The surface this antibody Fv covers on the DUF3000 domain-containing protein from Corynebacterium combines an exposed strand edge, hydrophobic side chains and scattered glutamates. All structures and binding effects described here are computed, and none has been measured.

Target sequence: MEVSADLSVLLVTQEWAKSLEALPEELRARGFEPLSIFTLQVAEETSESSPLAQEYRFKSGQWPQGIPVWRLIVNGETTQPLATVASSVADCLPPAASWVGSAEIGFTEMGLGAPAVWRADSGL

Starting Fv: VH: EVQLVQSGAEVKKPGESLKISCKGSGYTFTDYYIGWVRQMPGKGLEWMGLIDPGNSATEYSPSFQGQVTISADKSITTAYLQWSSLKASDTAMYYCARRKARSRSRTFSWGQGTLVTVSS VL: DIVMTQTPLSSPVTLGQPASISCRSSQSGPQVIYIKEVSWLQQRPGQPPRLLIYEASKRASGVPDRFSGSGAGTDFTLKISRVEAEDVGVYYCMQVVLLPYTFGGGTKVEIK

Predicted complex (target, then binder):
Amino acid sequence: MEVSADLSVLLVTQEWAKSLEALPEELRARGFEPLSIFTLQVAEETSESSPLAQEYRFKSGQWPQGIPVWRLIVNGETTQPLATVASSVADCLPPAASWVGSAEIGFTEMGLGAPAVWRADSGL
Amino acid sequence: EVQLVQSGAEVKKPGESLKISCKGSGYTFTDYYIGWVRQMPGKGLEWMGLIDPGNSATEYSPSFQGQVTISADKSITTAYLQWSSLKASDTAMYYCARRKARSRSRTFSWGQGTLVTVSS
Amino acid sequence: DIVMTQTPLSSPVTLGQPASISCRSSQSGPQVIYIKEVSWLQQRPGQPPRLLIYEASKRASGVPDRFSGSGAGTDFTLKISRVEAEDVGVYYCMQVVLLPYTFGGGTKVEIK
């Protein structure tokens, strides 16, 4: 099954860099074969109203302060159920990471135009 | 059989307009992206841009944004590359290529090329 | 944009000897930290490009097994185990992951 996971992640930059180095092998260990992995920093920090900040607060007892928000997109293949893909990708991240996200059948294409998610073609 | 057949060679002068074509046959035209690639004499391949003929959405490489127009007419299964005012530096071979849209398959099939010569 | 840096620029080879071509990806903008969707193309003199390898290591239909590709992430290699006269031409890597798609600068393979 071809899938795209799209996560927003709150994690300090040093830990993010470390996590990205390990990510392809962590994915393979869970039966996920990566074809492409994209990341970008989307913010220097979150607001208290954001679900990501609330998740962080629930886990740590403190509001996040000066912790960047990252976007992570993983396109690849897995035999896992679609409903478990986003959490399975997130399990490759440190326990300190707060995240929200989803997965869809198909791949996310990133480019100079609007990004698009598409479903895998059956080849009919 | 699947074919991308490009229009014939062109000899033009600077300042003239030009529209070259890429006719697809043997497949469902709107299931494939069409890309255009330039190859200047003795040089490598350069990506110019892409069109989704199904919805006319386009992407242009930054070097070619505003320099050319990519379009398609799905009723005659044809993609186009167009200049409003040619320059001598537009002298090159131009290839069209197709890639299946919304598919894991990211392989291109290539047209035969259209040689464009622009000289005073 | 992803920049594909290809080496060498020219690879003169004795018939029957191996050739090896490298391609490395780097980028500005959205960070692409892993790719596998890299193609290798062959362009014989006077001809359009021809697909040899897709997804870094898969041979296209009709491509001889002396051509092999490897790599994932940022570094990719095309190998020709025994160069034949028909292999003369220019070889390009192409990333097909992030628009705009981009090519390596090309490697001319020729018989010395």

HC and LC denote the binder's heavy and light chains, each numbered sequentially. At the start, LC CDR1 makes backbone hydrogen bonds along the target strand from Leu35 to Thr39, while arginines in HC CDR3 pair with target glutamates. Each candidate is built on and compared with the template, the best design so far.

## LC Ile33 to valine

Problem: LC Ile33 rests against target Leu20 and Ile37 and shares a backbone hydrogen bond with the latter. What does valine in its place do?

Solution: Predicted affinity increases, and LC Val33 joins the template. Valine keeps those contacts and also meets target Thr39. The shorter side chain, still well suited to a strand, may fit more comfortably here.

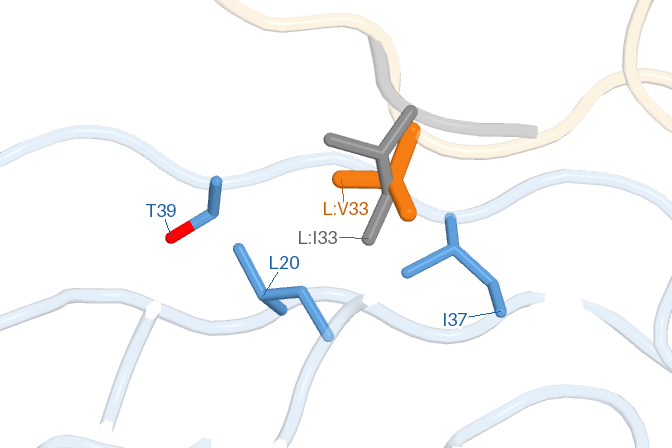
Valine (orange) in place of LC Ile33 (gray), with target Leu20, Ile37 and Thr39 (blue). In every panel, a dashed line is a polar contact in that particular model; only those that persist from model to model count as bonds in the text.

## HC Leu50 to phenylalanine

Problem: HC Leu50, in CDR2, only grazes target Leu112. How does phenylalanine fare in its place?

Solution: The change is predicted to be deleterious. The ring lies against target Leu112 and LC Tyr101 gains a hydrogen bond to target Glu109, but HC Tyr33 loses its own contact with Leu112. The ring may be displacing a useful neighbor.

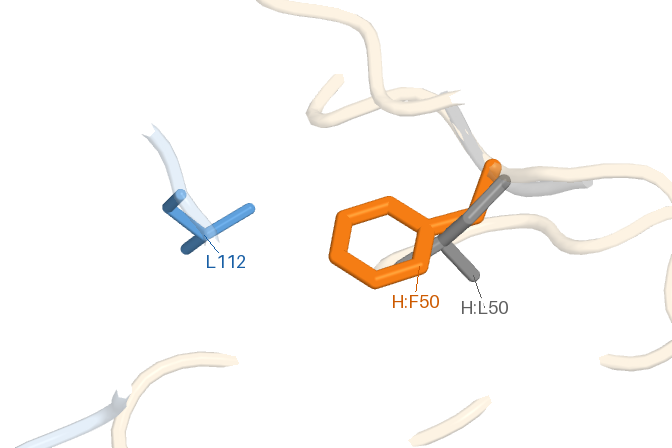
Phenylalanine in place of HC Leu50, with target Leu112.

## HC Leu50 to isoleucine

Problem: What about isoleucine in place of HC Leu50, which still just brushes target Leu112?

Solution: This is predicted to be neutral, so leucine stays. Isoleucine makes fuller contact with target Leu112, as phenylalanine does, which suggests that closer packing from this position adds little.

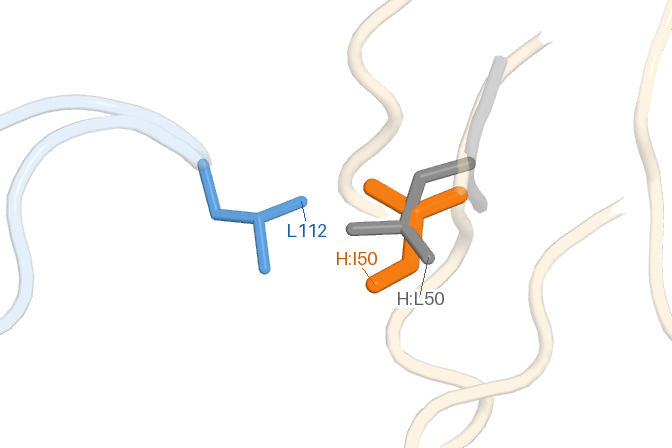
Isoleucine in place of HC Leu50, with target Leu112.

## HC Arg102 and LC Ile35

Problem: This candidate has isoleucine in place of HC Arg102, a CDR3 residue touching target Ala116, and valine in place of LC Ile35, which skims target Leu35. What follows?

Solution: Predicted affinity decreases, and neither change is kept. HC Ile102 meets target Ala120 and Asp121, while LC Val35 remains marginal. Losing a positive charge near an acidic surface is a plausible cost, though the effects of the two changes cannot be separated.

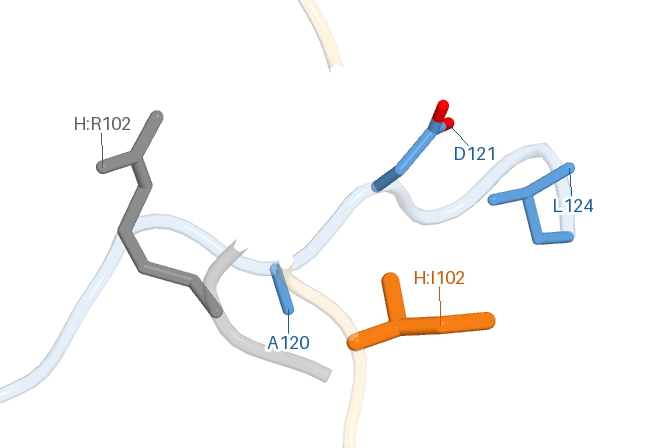
Isoleucine in place of HC Arg102, with the old binder overlaid on the new pose and target Ala120, Asp121 and Leu124 drawn.

## HC Tyr33 and LC Tyr34

Problem: HC Tyr33, in CDR1, touches target Leu112. LC Tyr34 nestles among target Pro24, Arg28, Pro34, Leu35 and Ile37, hydrogen bonding to Arg28 and the Ile37 backbone. What happens with lysine in place of HC Tyr33 and tryptophan in place of LC Tyr34?

Solution: The pair is predicted to be deleterious, so both tyrosines stay. Lysine trades target Leu112 for a salt bridge to Glu109. Tryptophan keeps most contacts but loses target Arg28, and other contacts shift nearby. Either lost tyrosine interaction could account for the result.

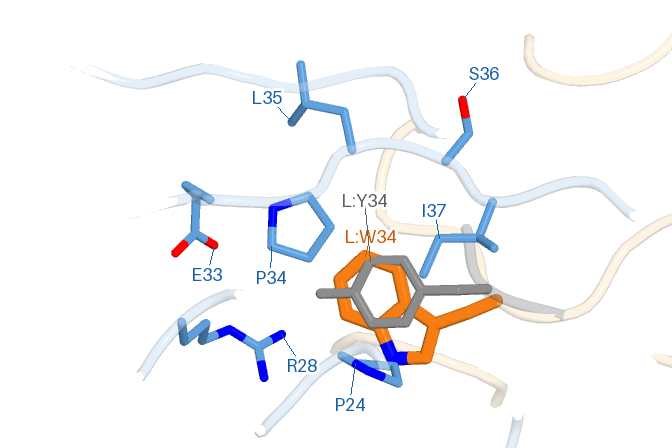
Tryptophan in place of LC Tyr34, with target residues including Pro24, Arg28, Pro34, Leu35 and Ile37.

## LC Val32 to isoleucine

Problem: LC Val32 sits against target Phe38. What is the effect of isoleucine in its place?

Solution: Predicted affinity decreases, and valine remains. Isoleucine still touches target Phe38, and LC Tyr101 gains a hydrogen bond to target Glu109, so the contacts do not explain the loss.

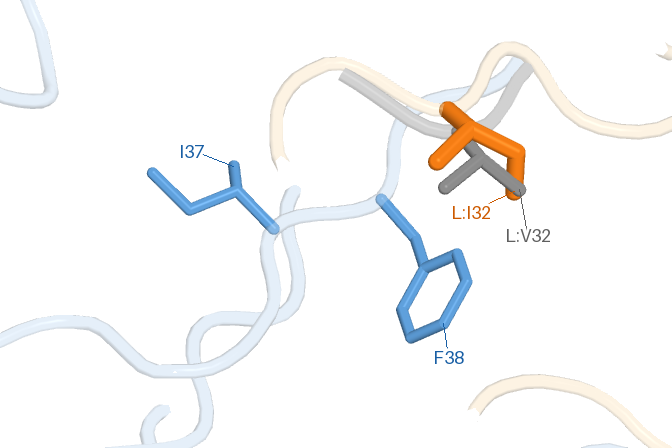
Isoleucine in place of LC Val32, with target Ile37 and Phe38.

## LC Leu98 to phenylalanine

Problem: LC Leu98, in CDR3, leans on target Met110. How does a candidate with phenylalanine there compare?

Solution: The change is predicted to be deleterious and is dropped. The modelled placement is too uncertain to read contacts from. The ring may be too bulky, but that is conjecture.

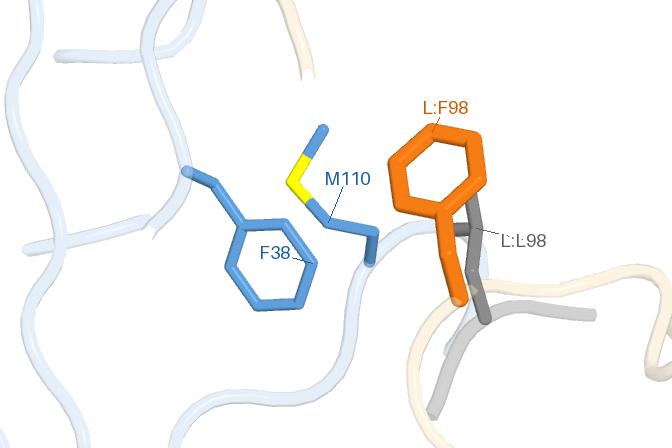
Phenylalanine in place of LC Leu98, with target Phe38 and Met110.

## LC Glu37 to glutamine

Problem: LC Glu37, in CDR1, lies just within reach of target Leu35, Ser36 and Phe107. What comes of glutamine in its place?

Solution: The change is predicted to be beneficial, and LC Gln37 enters the template. Both it and LC Glu55 now settle against target Leu35, although HC Arg104 loses packing with target Glu2, and LC Leu98 with target Met110. A neutral amide is probably easier than a charge to bury beside hydrophobic residues on an acidic target.

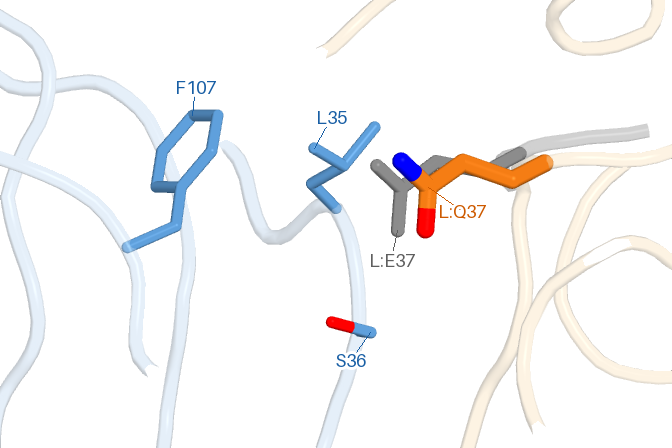
Glutamine in place of LC Glu37, with target Leu35, Ser36 and Phe107.

## LC Gln31 to leucine

Problem: LC Gln31 hydrogen bonds to target Thr39, backbone to backbone. Does leucine in its place matter?

Solution: Predicted affinity is essentially unchanged, and glutamine stays. The backbone bond persists, and an added contact with target Leu40 brings no evident gain.

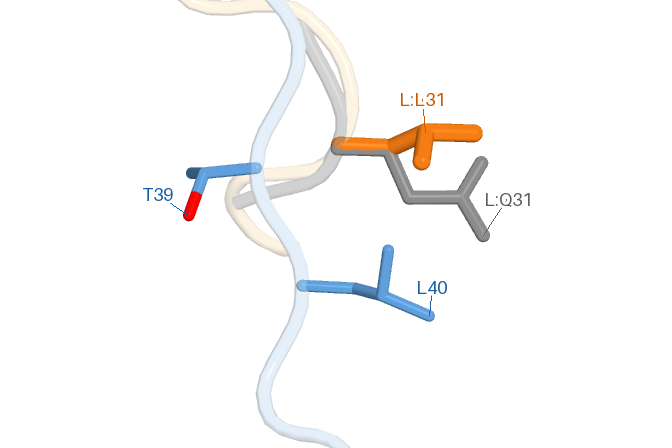
Leucine in place of LC Gln31, with target Thr39 and Leu40.

## LC Leu98 to alanine

Problem: In the current template, LC Leu98 makes only glancing contact with target Met110. What does alanine do in its place?

Solution: It is predicted to be neutral, and the template keeps leucine. Alanine has no consistent contact with the target. The position apparently contributes little, tolerating a smaller side chain better than the earlier aromatic ring.

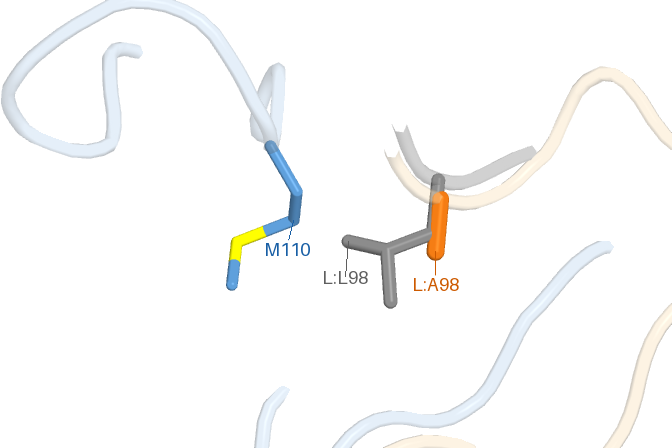
Alanine in place of LC Leu98, with target Met110.

## HC Arg104 to isoleucine

Problem: HC Arg104, in CDR3, forms salt bridges with target Glu2 and Glu77 and lies against Phe107. How does isoleucine perform in its place?

Solution: Predicted affinity decreases, so arginine is retained. Isoleucine touches target Glu2, Leu35 and Phe107 but cannot form salt bridges. Hydrophobic contact seems a poor substitute for charge pairing here.

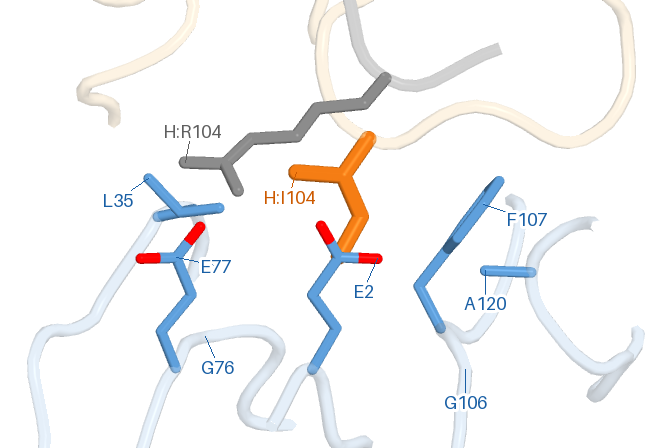
Isoleucine in place of HC Arg104, with target residues including Glu2, Leu35, Glu77 and Phe107.

## LC Gln31 to glycine

Problem: What happens with glycine in place of LC Gln31, the backbone partner of target Thr39?

Solution: The change is predicted to be neutral and is not carried forward. Glycine only brushes target Thr39, and LC Val33 loses its contact with that residue. Together with the leucine result, this suggests a forgiving end to the strand pairing.

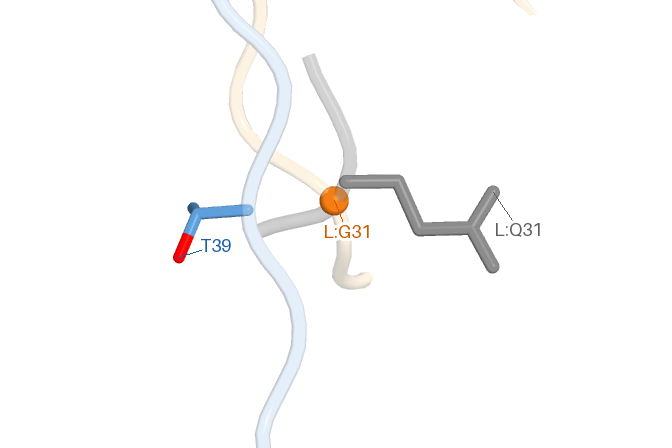
Glycine in place of LC Gln31, with target Thr39.

## HC Arg99 and LC Val97

Problem: In the two CDR3 loops, HC Arg99 forms a salt bridge with target Glu109 and LC Val97 touches target Phe38. What results from phenylalanine in place of HC Arg99 and alanine in place of LC Val97?

Solution: Predicted affinity increases greatly, and both changes join the template. HC Phe99 has no persistent target contact, and LC Ala97 only skims target Ser36, Phe38 and Met110. Elsewhere, HC Arg102 leaves target Trp118 and gains a salt bridge to Glu104 and a hydrogen bond to the Ile105 backbone. HC Tyr33 meets target Glu109, while HC Arg104 loses its salt bridge to target Glu2. The gain may come from the loops resettling, and neither change can be credited alone.

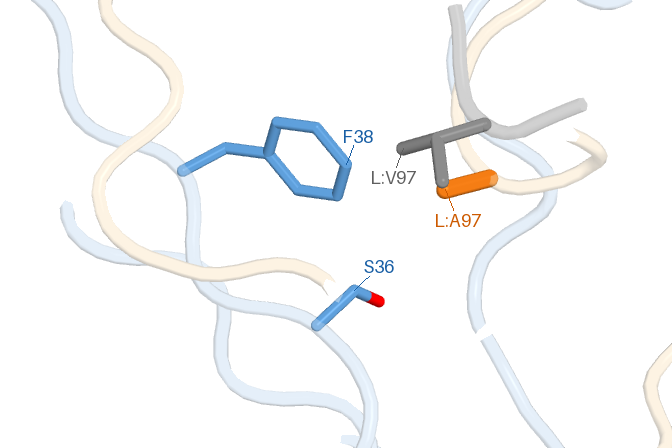
Alanine in place of LC Val97, with target Ser36 and Phe38.

## LC Ala97 to methionine

Problem: LC Ala97 lightly touches target Ser36, Phe38 and Met110. What does methionine in its place bring?

Solution: Predicted affinity decreases sharply, and alanine stays. Methionine reaches target Ser36, Phe38, Asn75 and Phe107, but LC Val33 loses contact with target Phe38. The long side chain may act as a wedge, disturbing the neighboring fit despite its own added contacts.

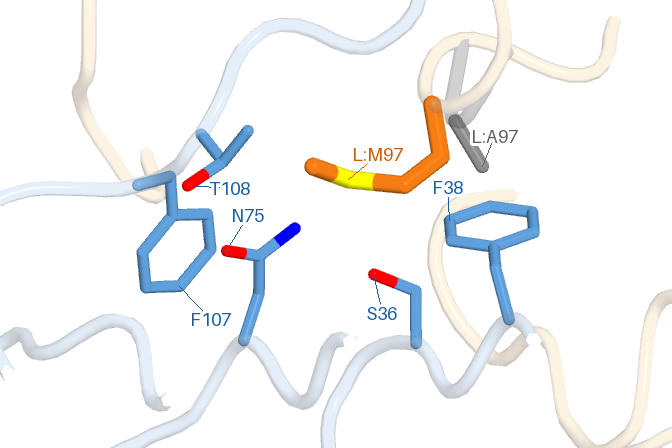
Methionine in place of LC Ala97, with target Ser36, Phe38, Asn75, Phe107 and Thr108.

## What this target wants

The best design carries LC Val33, LC Gln37, LC Ala97 and HC Phe99, and its predicted affinity is far above that of the start.

Final Fv: VH: EVQLVQSGAEVKKPGESLKISCKGSGYTFTDYYIGWVRQMPGKGLEWMGLIDPGNSATEYSPSFQGQVTISADKSITTAYLQWSSLKASDTAMYYCARFKARSRSRTFSWGQGTLVTVSS VL: DIVMTQTPLSSPVTLGQPASISCRSSQSGPQVVYIKQVSWLQQRPGQPPRLLIYEASKRASGVPDRFSGSGAGTDFTLKISRVEAEDVGVYYCMQVALLPYTFGGGTKVEIK

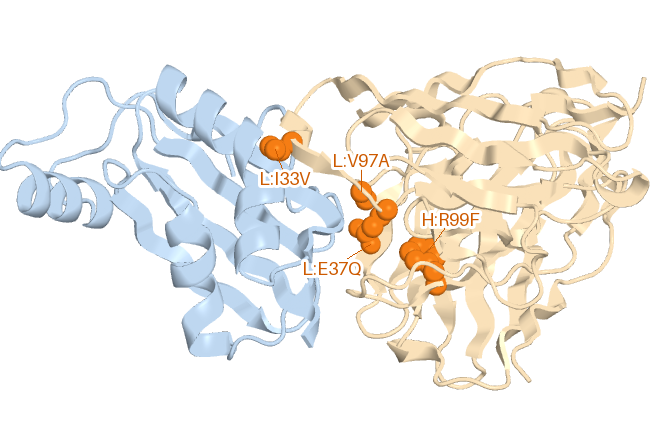
The final complex, with the target pale blue, the binder pale orange and side chains that differ from the start as orange spheres.

The predictions favor an LC CDR1 whose backbone pairs with the target strand from Leu35 to Thr39. Compact valines suit LC positions 32 and 33, and neutral glutamine suits LC position 37. In the final model, LC Tyr34 covers a hydrophobic patch and hydrogen bonds to target Arg28, while LC Lys36 pairs with target Glu33.

Across the acidic surface, they favor well-placed arginines: HC Arg102, Arg104 and Arg106 pair with target Glu104, Glu77 and Glu109, respectively, and aromatic HC Tyr33 covers target Leu112. A small alanine at LC position 97 is favored in combination with HC Phe99, even at the price of a salt bridge. LC position 31 is tolerant.

The predictions argue against phenylalanine at HC position 50 or LC position 98, methionine at LC position 97, and trading the charge of HC Arg104 for a hydrophobic isoleucine. On this surface, they favor fit and suitable charge over extra contact alone.